# Edits to an antibody Fv modelled against ribonuclease VapC

The target was ribonuclease VapC from the Bacteroidota/Chlorobiota group.

Target sequence: MSVRNVVLDSSAWIEYILDGPNAGEYAKALQAPAERIIVPTVCIFEVYRSIERIVSVKEALAVTMSMQTFTVDILSEGRAREAAMISRTHALSTADAVIYATALAHNADLLTQDADFMKLPSVRYFKRSR

Starting Fv, with heavy (HC) and light (LC) chains each numbered sequentially: VH: QVQLVESGGGLVKPGGSLRLSCAASGFPLIFETMSWVRQAPGKGLEWVGRIKSAVYKSTTDYAAPVKGRFTFSRDDSKNTLYLQMSSLKTEDTALYYCTTHLPGLGRDSIAFEYWGQGTLVTVSS VL: DIQMTQSPSSLSASVGDRVTITCRASQSISNALNWYQQKPGKAPKFLIYAASNLAGGVPSRFRGSGSGTDFTLTISSLQPEDFATYYCQQGLSLPVTFGQGTKVEIK

Here is the predicted structure of the unmutated complex.
């Protein structure tokens, strides 16, 4: 049984955590076995910063510690070089390129609400409601 | 796969106390809003209350008949929700279910997606 | 509090019949109406949300409709496994309230 790994970008994490309109799609993905859910450390940074601003330091710590119960991918030297190439090739920001590089390295689908990923391979794009 | 397992039910005298547990697996409980719903033998469903996710400060809302007597809490390290009951009455006799709220319905809409099997509380002299 | 009244309280029907259950709210709940199926000795099963959306894995013979105060659950062709009690539930305001239930018996 071949089941692909999953990466949520930071926008998807925040949507799930705050119970936004697409939260149901991300909740389904997070029901996969924990070892198949890959969390790039840059997502921990971005989620912490966002939840700290919106709610508090206490909740930012709690949320990101719970994200760490999945499979954390640390930004290695090799990943950083891969992300630099991806950033140039696909015109992605530094953070987005790191996230996409992580998804590729783990043979993962990237779940996102960010239109910058919309046309890329292995991306499951969910349009924001606005 | 999502699974909810309630435990801690039993026979207790009026005025007594009991603590129920809801062990969650297949999802991190900290991110979810949860409810307790009860069902007296041969009767319909009655909402008991809810506990919101951690980012909403785990705030609670209780149905009037239990307010002041029941307290919800969570233990993130065990992925477990608790219901502490005190000053129990015969009217509290029921099968107690924990449930998840369906995500993504907006702030003002509540639906119950996953249910446990329930744990029976009998309050009798 | 919002009162939810189901009709009928019970019904008997044959396999293949079209079954309709109604649910009335004491005030408008927009589309915040959900349906559950409960078989004897089992937990409730999530059936329909937001008046008309089928929950995952629910057969297409189930249909929800309505808005405001008047809602219906329809089973287009009753099957033996549909023997159960059905509950409506409003999700718009606290306290969350359920209808009293409708027992569906197979003739």
């Amino acid at each position: 049984m071949s089941v692909r790994n999953v990466v949520l970008d930071s926008s998807a994490w925040i949507e799930y955590i705050l119970d936004g309109p697409n939260a149901g799609e991300y909740a389904k993905a997070l029901q996969a076995p924990a070892e198949r859910i890959i969390v790039p450390t840059v997502c921990i940074f971005e989620v912490y910063r966002s939840i700290e601003r919106i709610v508090s330091v206490k909740e930012a710590l709690a949320v990101t510690m719970s994200m760490q119960t999945f499979t954390v991918d640390i930004l290695s030297e090799g990943r950083a070089r891969e992300a630099a190439m991806i950033s140039r090739t696909h015109a992605l920001s530094t953070a987005d390129a790191v996230i996409y590089a992580t998804a590729l390295a783990h043979n993962a689908d990237l779940l996102t609400q960010d239109a910058d990923f919309m046309k890329l391979p292995s991306v499951r794009y969910f349009k924001r409601s606005r | 796969q999502v699974q909810l397992v309630e435990s801690g039910g039993g026979l207790v005298k009026p005025g007594g106390s009991l603590r129920l547990s809801c062990a969650a697996s297949g999802f991190p409980l900290i991110f979810e809003t949860m409810s307790w719903v009860r069902q007296a033998p041969g009767k319909g469903l009655e909402w008991v209350g809810r506990i919101k996710s951690a980012v909403y400060k785990s705030t609670t809302d209780y149905a009037a008949p239990v307010k002041g007597r029941f307290t919800f809490s969570r233990d993130d390290s065990k992925n477990t929700l608790y219901l502490q009951m005190s000053s129990l009455k015969t009217e509290d006799t029921a099968l107690y279910y924990c449930t998840t709220h369906l995500p993504g319905l907006g702030r003002d809409s509540i639906a119950f997606e996953y249910w446990g099997q329930g744990t029976l509380v009998t309050v009798s002299s | 509090d919002i009162q939810m009244t189901q009709s009928p309280s019970s019904l008997s029907a044959s396999v293949g019949d079209r079954v309709t259950i109604t649910c009335r709210a004491s005030q408008s709940i927009s589309n915040a109406l959900n349906w559950y199926q409960q078989k004897p000795g089992k937990a409730p099963k999530f059936l329909i949300y937001a008046a008309s959306n089928l929950a995952g894995g629910v057969p297409s013979r189930f249909r929800g409709s309505g808005s405001g105060t008047d809602f219906t659950l329809t089973i287009s062709s009753l099957q033996p496994e549909d023997f159960a009690t059905y509950y409506c539930q409003q999700g718009l305001s606290l306290p969350v309230t359920f209808g009293q239930g409708t027992k569906v018996e197979i003739k």

All structures and outcomes came from computing and comparing predicted complexes, not from measurement.

## 1. HC F31W

HC Phe31, in CDR-H1, lay against the target's helical residues Trp13, Tyr16, Ile17, Val63 and Ser66. Versus the running best, then the starting design, F31W was predicted to bind far more weakly. No reliable pose emerged, possibly because the larger indole did not fit this mostly hydrophobic site.

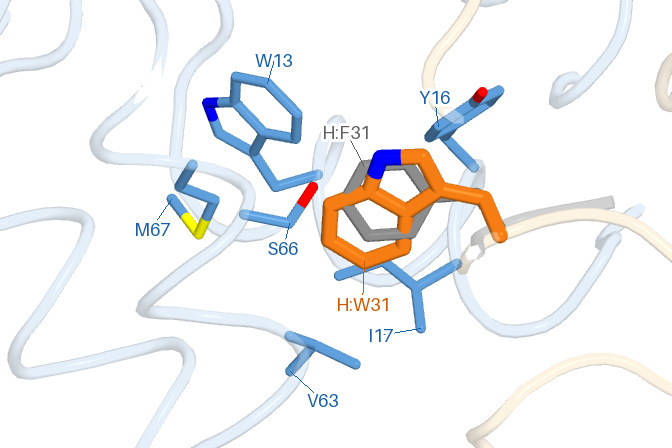
HC F31W with target Trp13, Tyr16, Ile17 and Val63, showing the old side chain in gray, the new in orange and target residues in blue. Dashes in these pictures mark polar contacts in a single prediction; the description keeps to bonds found in a majority of the models.

## 2. HC K57G

HC Lys57, in CDR-H2, rested against target Glu59 and formed a salt bridge with it. K57G was expected to weaken binding greatly. The mutant could not be placed with confidence. Glycine removed the whole side chain and may also have loosened the loop.

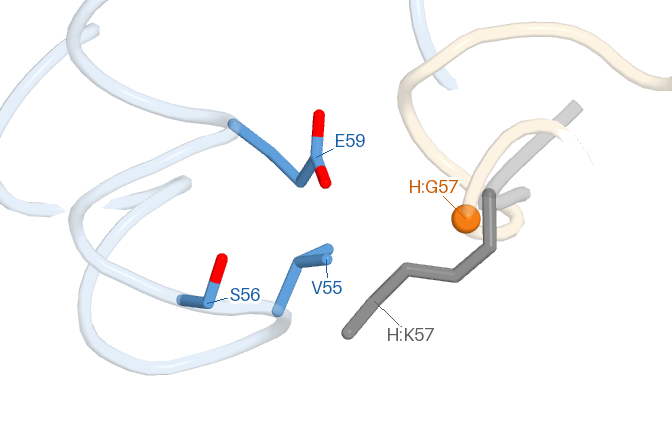
HC K57G with target Val55, Ser56 and Glu59.

## 3. HC A54V

HC Ala54, in CDR-H2, only grazed target Glu59. The A54V mutant was predicted to show stronger binding and became the running best. HC Val54 packed against target Glu59, while that residue's salt bridge to HC Lys57 disappeared. The added nonpolar surface apparently outweighed the lost charge pair.

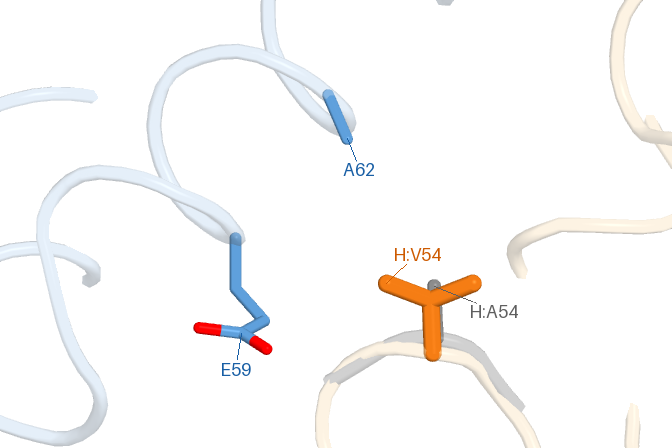
HC A54V with target Glu59 and Ala62.

## 4. HC F31I and Y56V

HC Phe31 occupied its hydrophobic site, while HC Tyr56, in CDR-H2, touched target Leu18 and hydrogen-bonded to its backbone. Versus the running best, predicted binding with F31I and Y56V was far weaker. No dependable pose was found. The smaller, branched side chains may not have replaced the aromatic packing, but their effects could not be separated.

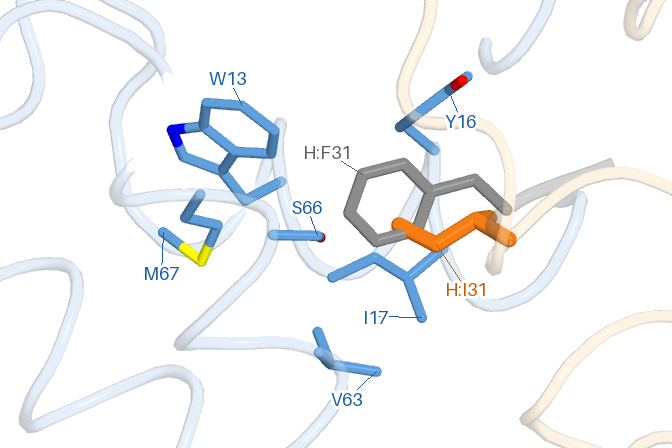
HC F31I with target Trp13, Tyr16, Ile17 and Val63.

## 5. HC F31L and Y114F

HC Phe31 bridged the target helices bearing Tyr16 and Val63, and HC Tyr114, in CDR-H3, hydrogen-bonded to target Gln31. Together, F31L and Y114F were expected to weaken binding sharply.

HC Leu31 reached only target Val63, and HC Phe114 made no lasting contact. Elsewhere, HC Ile30 left target Ala62, HC Tyr56 lost its hydrogen bond, and CDR-H3 contacts rearranged. Leucine probably underfilled the site, although this mutant alone could not assign the loss.

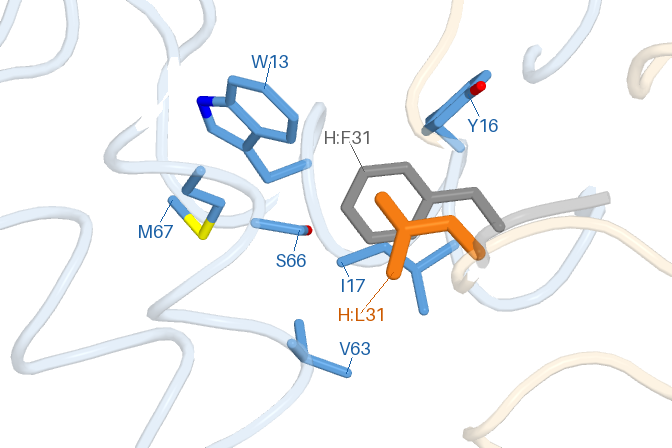
HC F31L with target Trp13, Tyr16, Ile17 and Val63.

## 6. HC L29I

HC Leu29, in CDR-H1, had no consistent contact with the target. The L29I mutant was predicted to bind on par with the running best and was not kept. Isoleucine also stayed out of contact, which likely explained the tolerance.

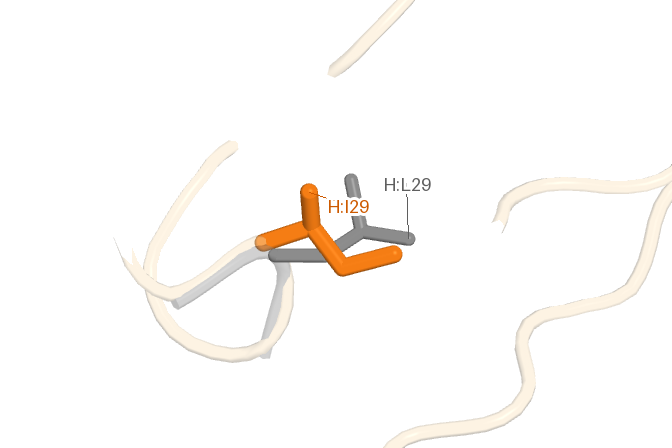
HC L29I, with no target residue near enough to draw.

## 7. HC Y114F

Made alone, Y114F removed the hydroxyl from HC Tyr114, a hydrogen-bond partner of target Gln31. Versus the running best, modelled binding was equivalent, and the edit was dropped. HC Phe114 lay against target Gln31. The hydrogen bond thus seemed dispensable, pointing to F31L as the main liability in mutant 5.

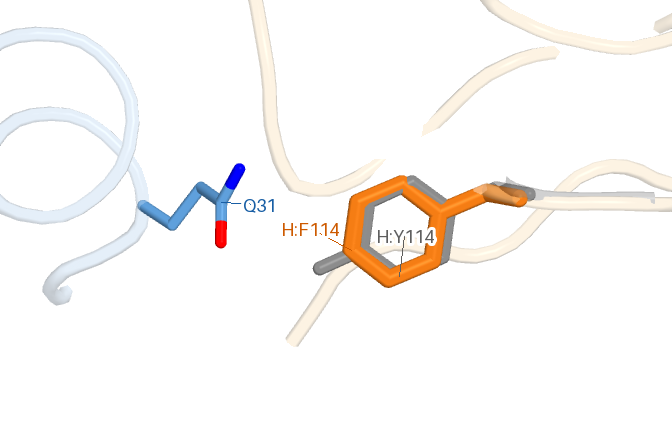
HC Y114F with target Gln31.

## 8. HC P28L

HC Pro28, in CDR-H1, touched Phe70 in a target loop. P28L was expected to improve binding and joined A54V in the running best. HC Leu28 contacted both target Ser66 and Phe70, and HC Glu32 gained packing against target Tyr16. Leucine's longer reach probably covered more surface, and removing proline may have let the loop settle.

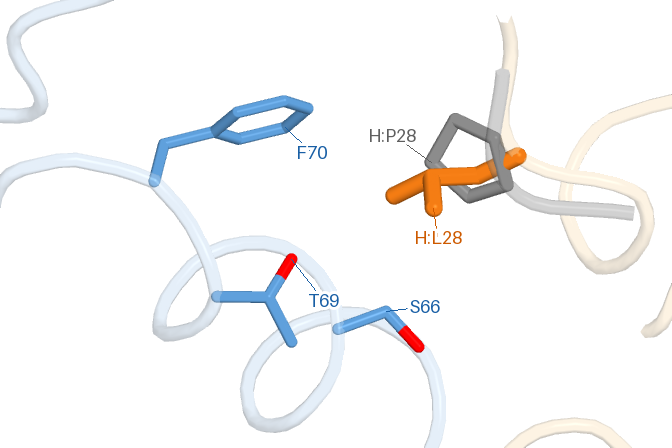
HC P28L with target Ser66, Thr69 and Phe70.

## 9. HC K57R and G104V

HC Lys57 lay against target Val55 and Glu59, while the backbone of HC Gly104, in CDR-H3, hydrogen-bonded to target Asp19. The mutant with K57R and G104V was predicted to show far weaker binding than the running best.

HC Arg57 formed a salt bridge with target Glu59, touched target Val55 and hydrogen-bonded to its backbone. HC Val104, however, lost the bond to target Asp19 and merely brushed target Gly24. The pose shifted, adding some contacts but pulling HC Phe31 off target Trp13 and Ser66. Valine may have crowded a close backbone approach, though neither edit was tested alone.

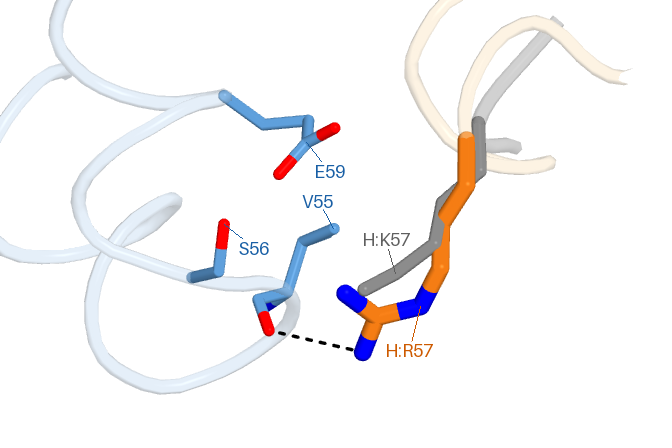
HC K57R with target Val55, Ser56 and Glu59.

## 10. HC I30V and E32H

In CDR-H1, HC Ile30 touched target Ala62, and HC Glu32 both packed against and hydrogen-bonded to target Tyr16. Versus the running best, I30V with E32H gave stronger predicted binding, and both edits were carried forward.

HC His32 kept both interactions with target Tyr16, while HC Val30 only skimmed target Ser66. HC Val54 and Tyr56 gained packing against target Ala62 and Leu18, respectively. An imidazole may suit the tyrosine ring better than a carboxylate, or the shorter valine may have let CDR-H2 approach. Neither edit could be credited separately.

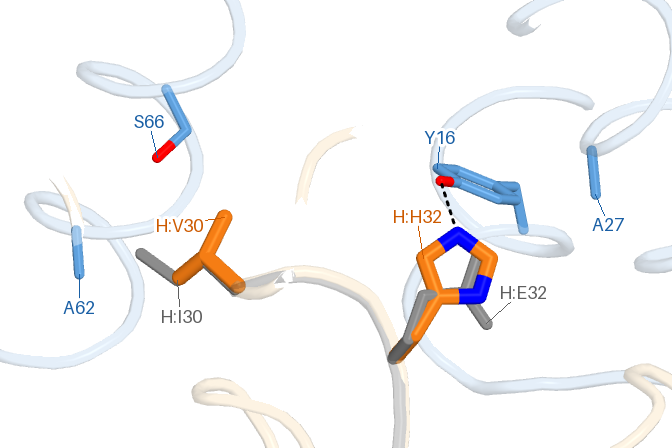
HC I30V and E32H with target Tyr16, Ala27, Ala62 and Ser66.

## 11. HC Y56R and Y114F

HC Tyr56 touched target Leu18 and hydrogen-bonded to its backbone, and HC Tyr114 hydrogen-bonded to target Gln31. Y56R with Y114F was expected to leave binding about as it was, and the pair was not kept.

HC Arg56 preserved the backbone bond without the packing, HC Phe114 scarcely reached target Gln31, and HC Pro103 left target Gly24. Another long hydrogen-bond donor apparently sufficed at HC position 56.

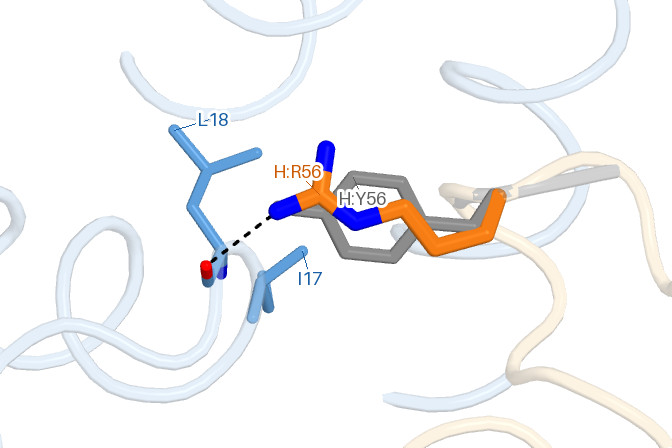
HC Y56R with target Ile17 and Leu18.

## 12. HC H32V

HC His32 engaged target Tyr16 through packing and a hydrogen bond. The H32V mutant was predicted to bind far more weakly than the running best. HC Val32 held no stable contact, and although contacts formed elsewhere, HC Val54 and Tyr56 released target Ala62 and Leu18. Valine probably lacked both the reach and the polar group for this site.

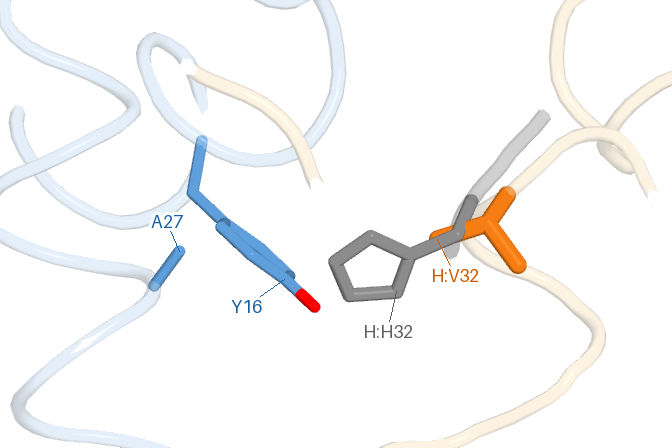
HC H32V with target Tyr16 and Ala27.

## 13. HC V55Y

HC Val55, in CDR-H2, sat among target Ile17, Leu18 and Ile51. Versus the running best, computed binding with V55Y was weaker. HC Tyr55 kept target Ile17 and Leu18 but traded target Ile51 for Ile54 and Val55. Its neighbours HC Val54 and Tyr56 lost their hold on target Ala62 and Leu18, suggesting that the bulky ring displaced the loop.

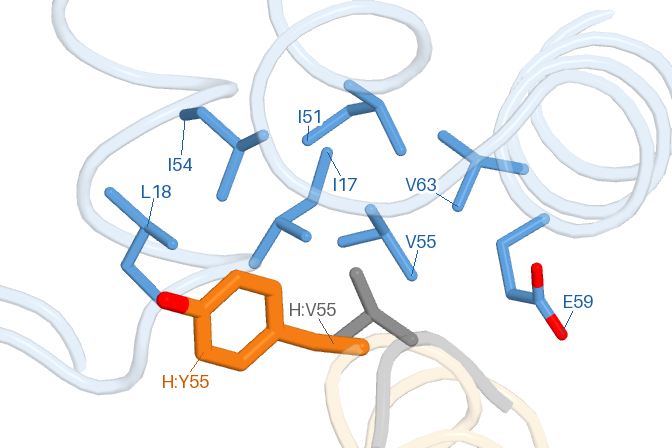
HC V55Y with target Ile17, Leu18, Ile51, Ile54 and Val55.

## 14. HC Y114A

HC Tyr114 still hydrogen-bonded to target Gln31. Y114A was expected to leave binding essentially unchanged and was not adopted. Alanine made no persistent target contact, so the ring, like its hydroxyl, seemed to contribute little.

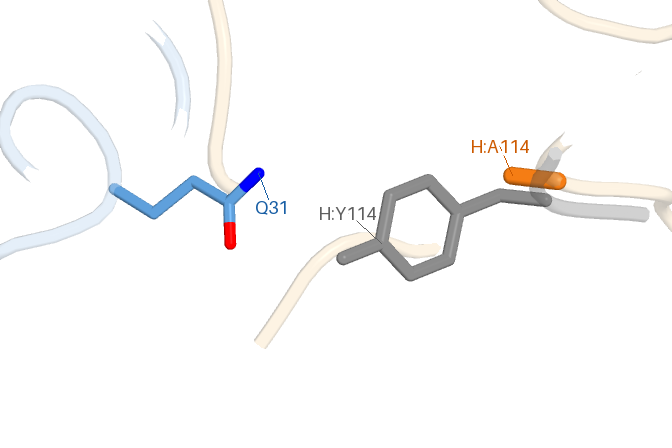
HC Y114A with target Gln31.

## 15. HC F31P and G104A

HC Phe31 contacted target Trp13, Tyr16, Ile17, Val63 and Ser66, and the HC Gly104 backbone bonded to target Asp19. The mutant with F31P and G104A was predicted to show far weaker binding than the running best. Its pose was too uncertain to assign contacts. Proline likely left the hydrophobic site unfilled, and alanine may have hindered CDR-H3, but their shares were unresolved.

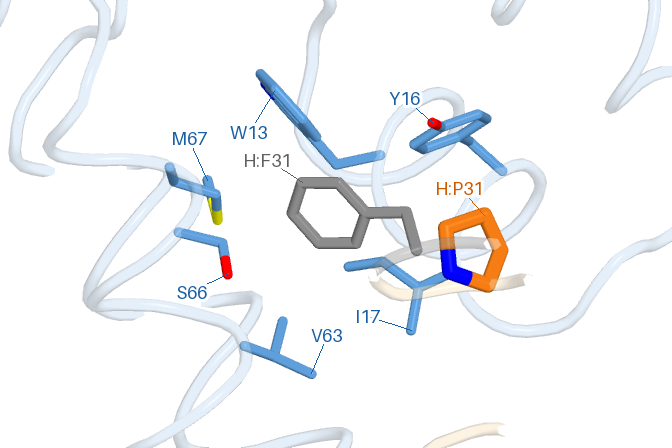
HC F31P with target Trp13, Tyr16, Ile17 and Val63.

## Final design and target preferences

The overall best was mutant 10, carrying HC P28L, I30V, E32H and A54V with an unchanged LC. It was predicted to bind far more strongly than the starting design, through a confidently modelled interface.

Final sequence: VH: QVQLVESGGGLVKPGGSLRLSCAASGFLLVFHTMSWVRQAPGKGLEWVGRIKSVVYKSTTDYAAPVKGRFTFSRDDSKNTLYLQMSSLKTEDTALYYCTTHLPGLGRDSIAFEYWGQGTLVTVSS VL: DIQMTQSPSSLSASVGDRVTITCRASQSISNALNWYQQKPGKAPKFLIYAASNLAGGVPSRFRGSGSGTDFTLTISSLQPEDFATYYCQQGLSLPVTFGQGTKVEIK

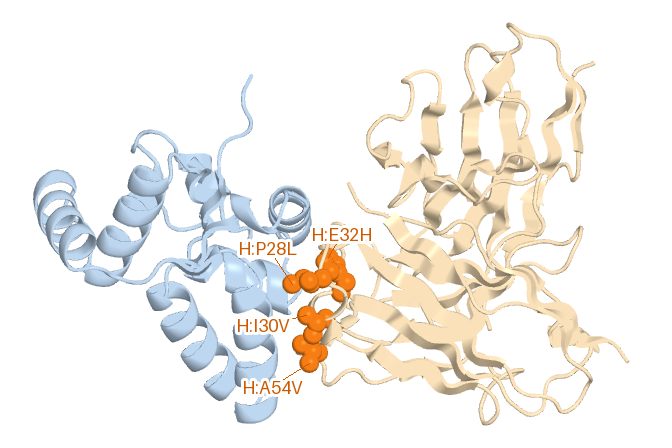
The final complex, with the target in pale blue, the binder in pale orange and side chains that differ from the start as orange spheres.

The predictions favored an interface carried mainly by CDR-H1 and CDR-H2. HC position 31 preferred phenylalanine between the target helices, and every mutant replacing it fared far worse. HC position 32 suited a polar side chain, such as histidine, able to pack against and hydrogen-bond to target Tyr16. Aliphatic residues were favored nearby: leucine at HC position 28 and valine at HC positions 54 and 55. A long donor, tyrosine or arginine, served at HC position 56, while HC positions 29 and 114 tolerated the edits tried.

The predictions argued against valine at HC position 32, a bulky ring at 55 and glycine at 57, where lysine was favored even without its salt bridge. They also supported keeping HC Gly104 beside target Asp19, although that evidence came only from paired edits.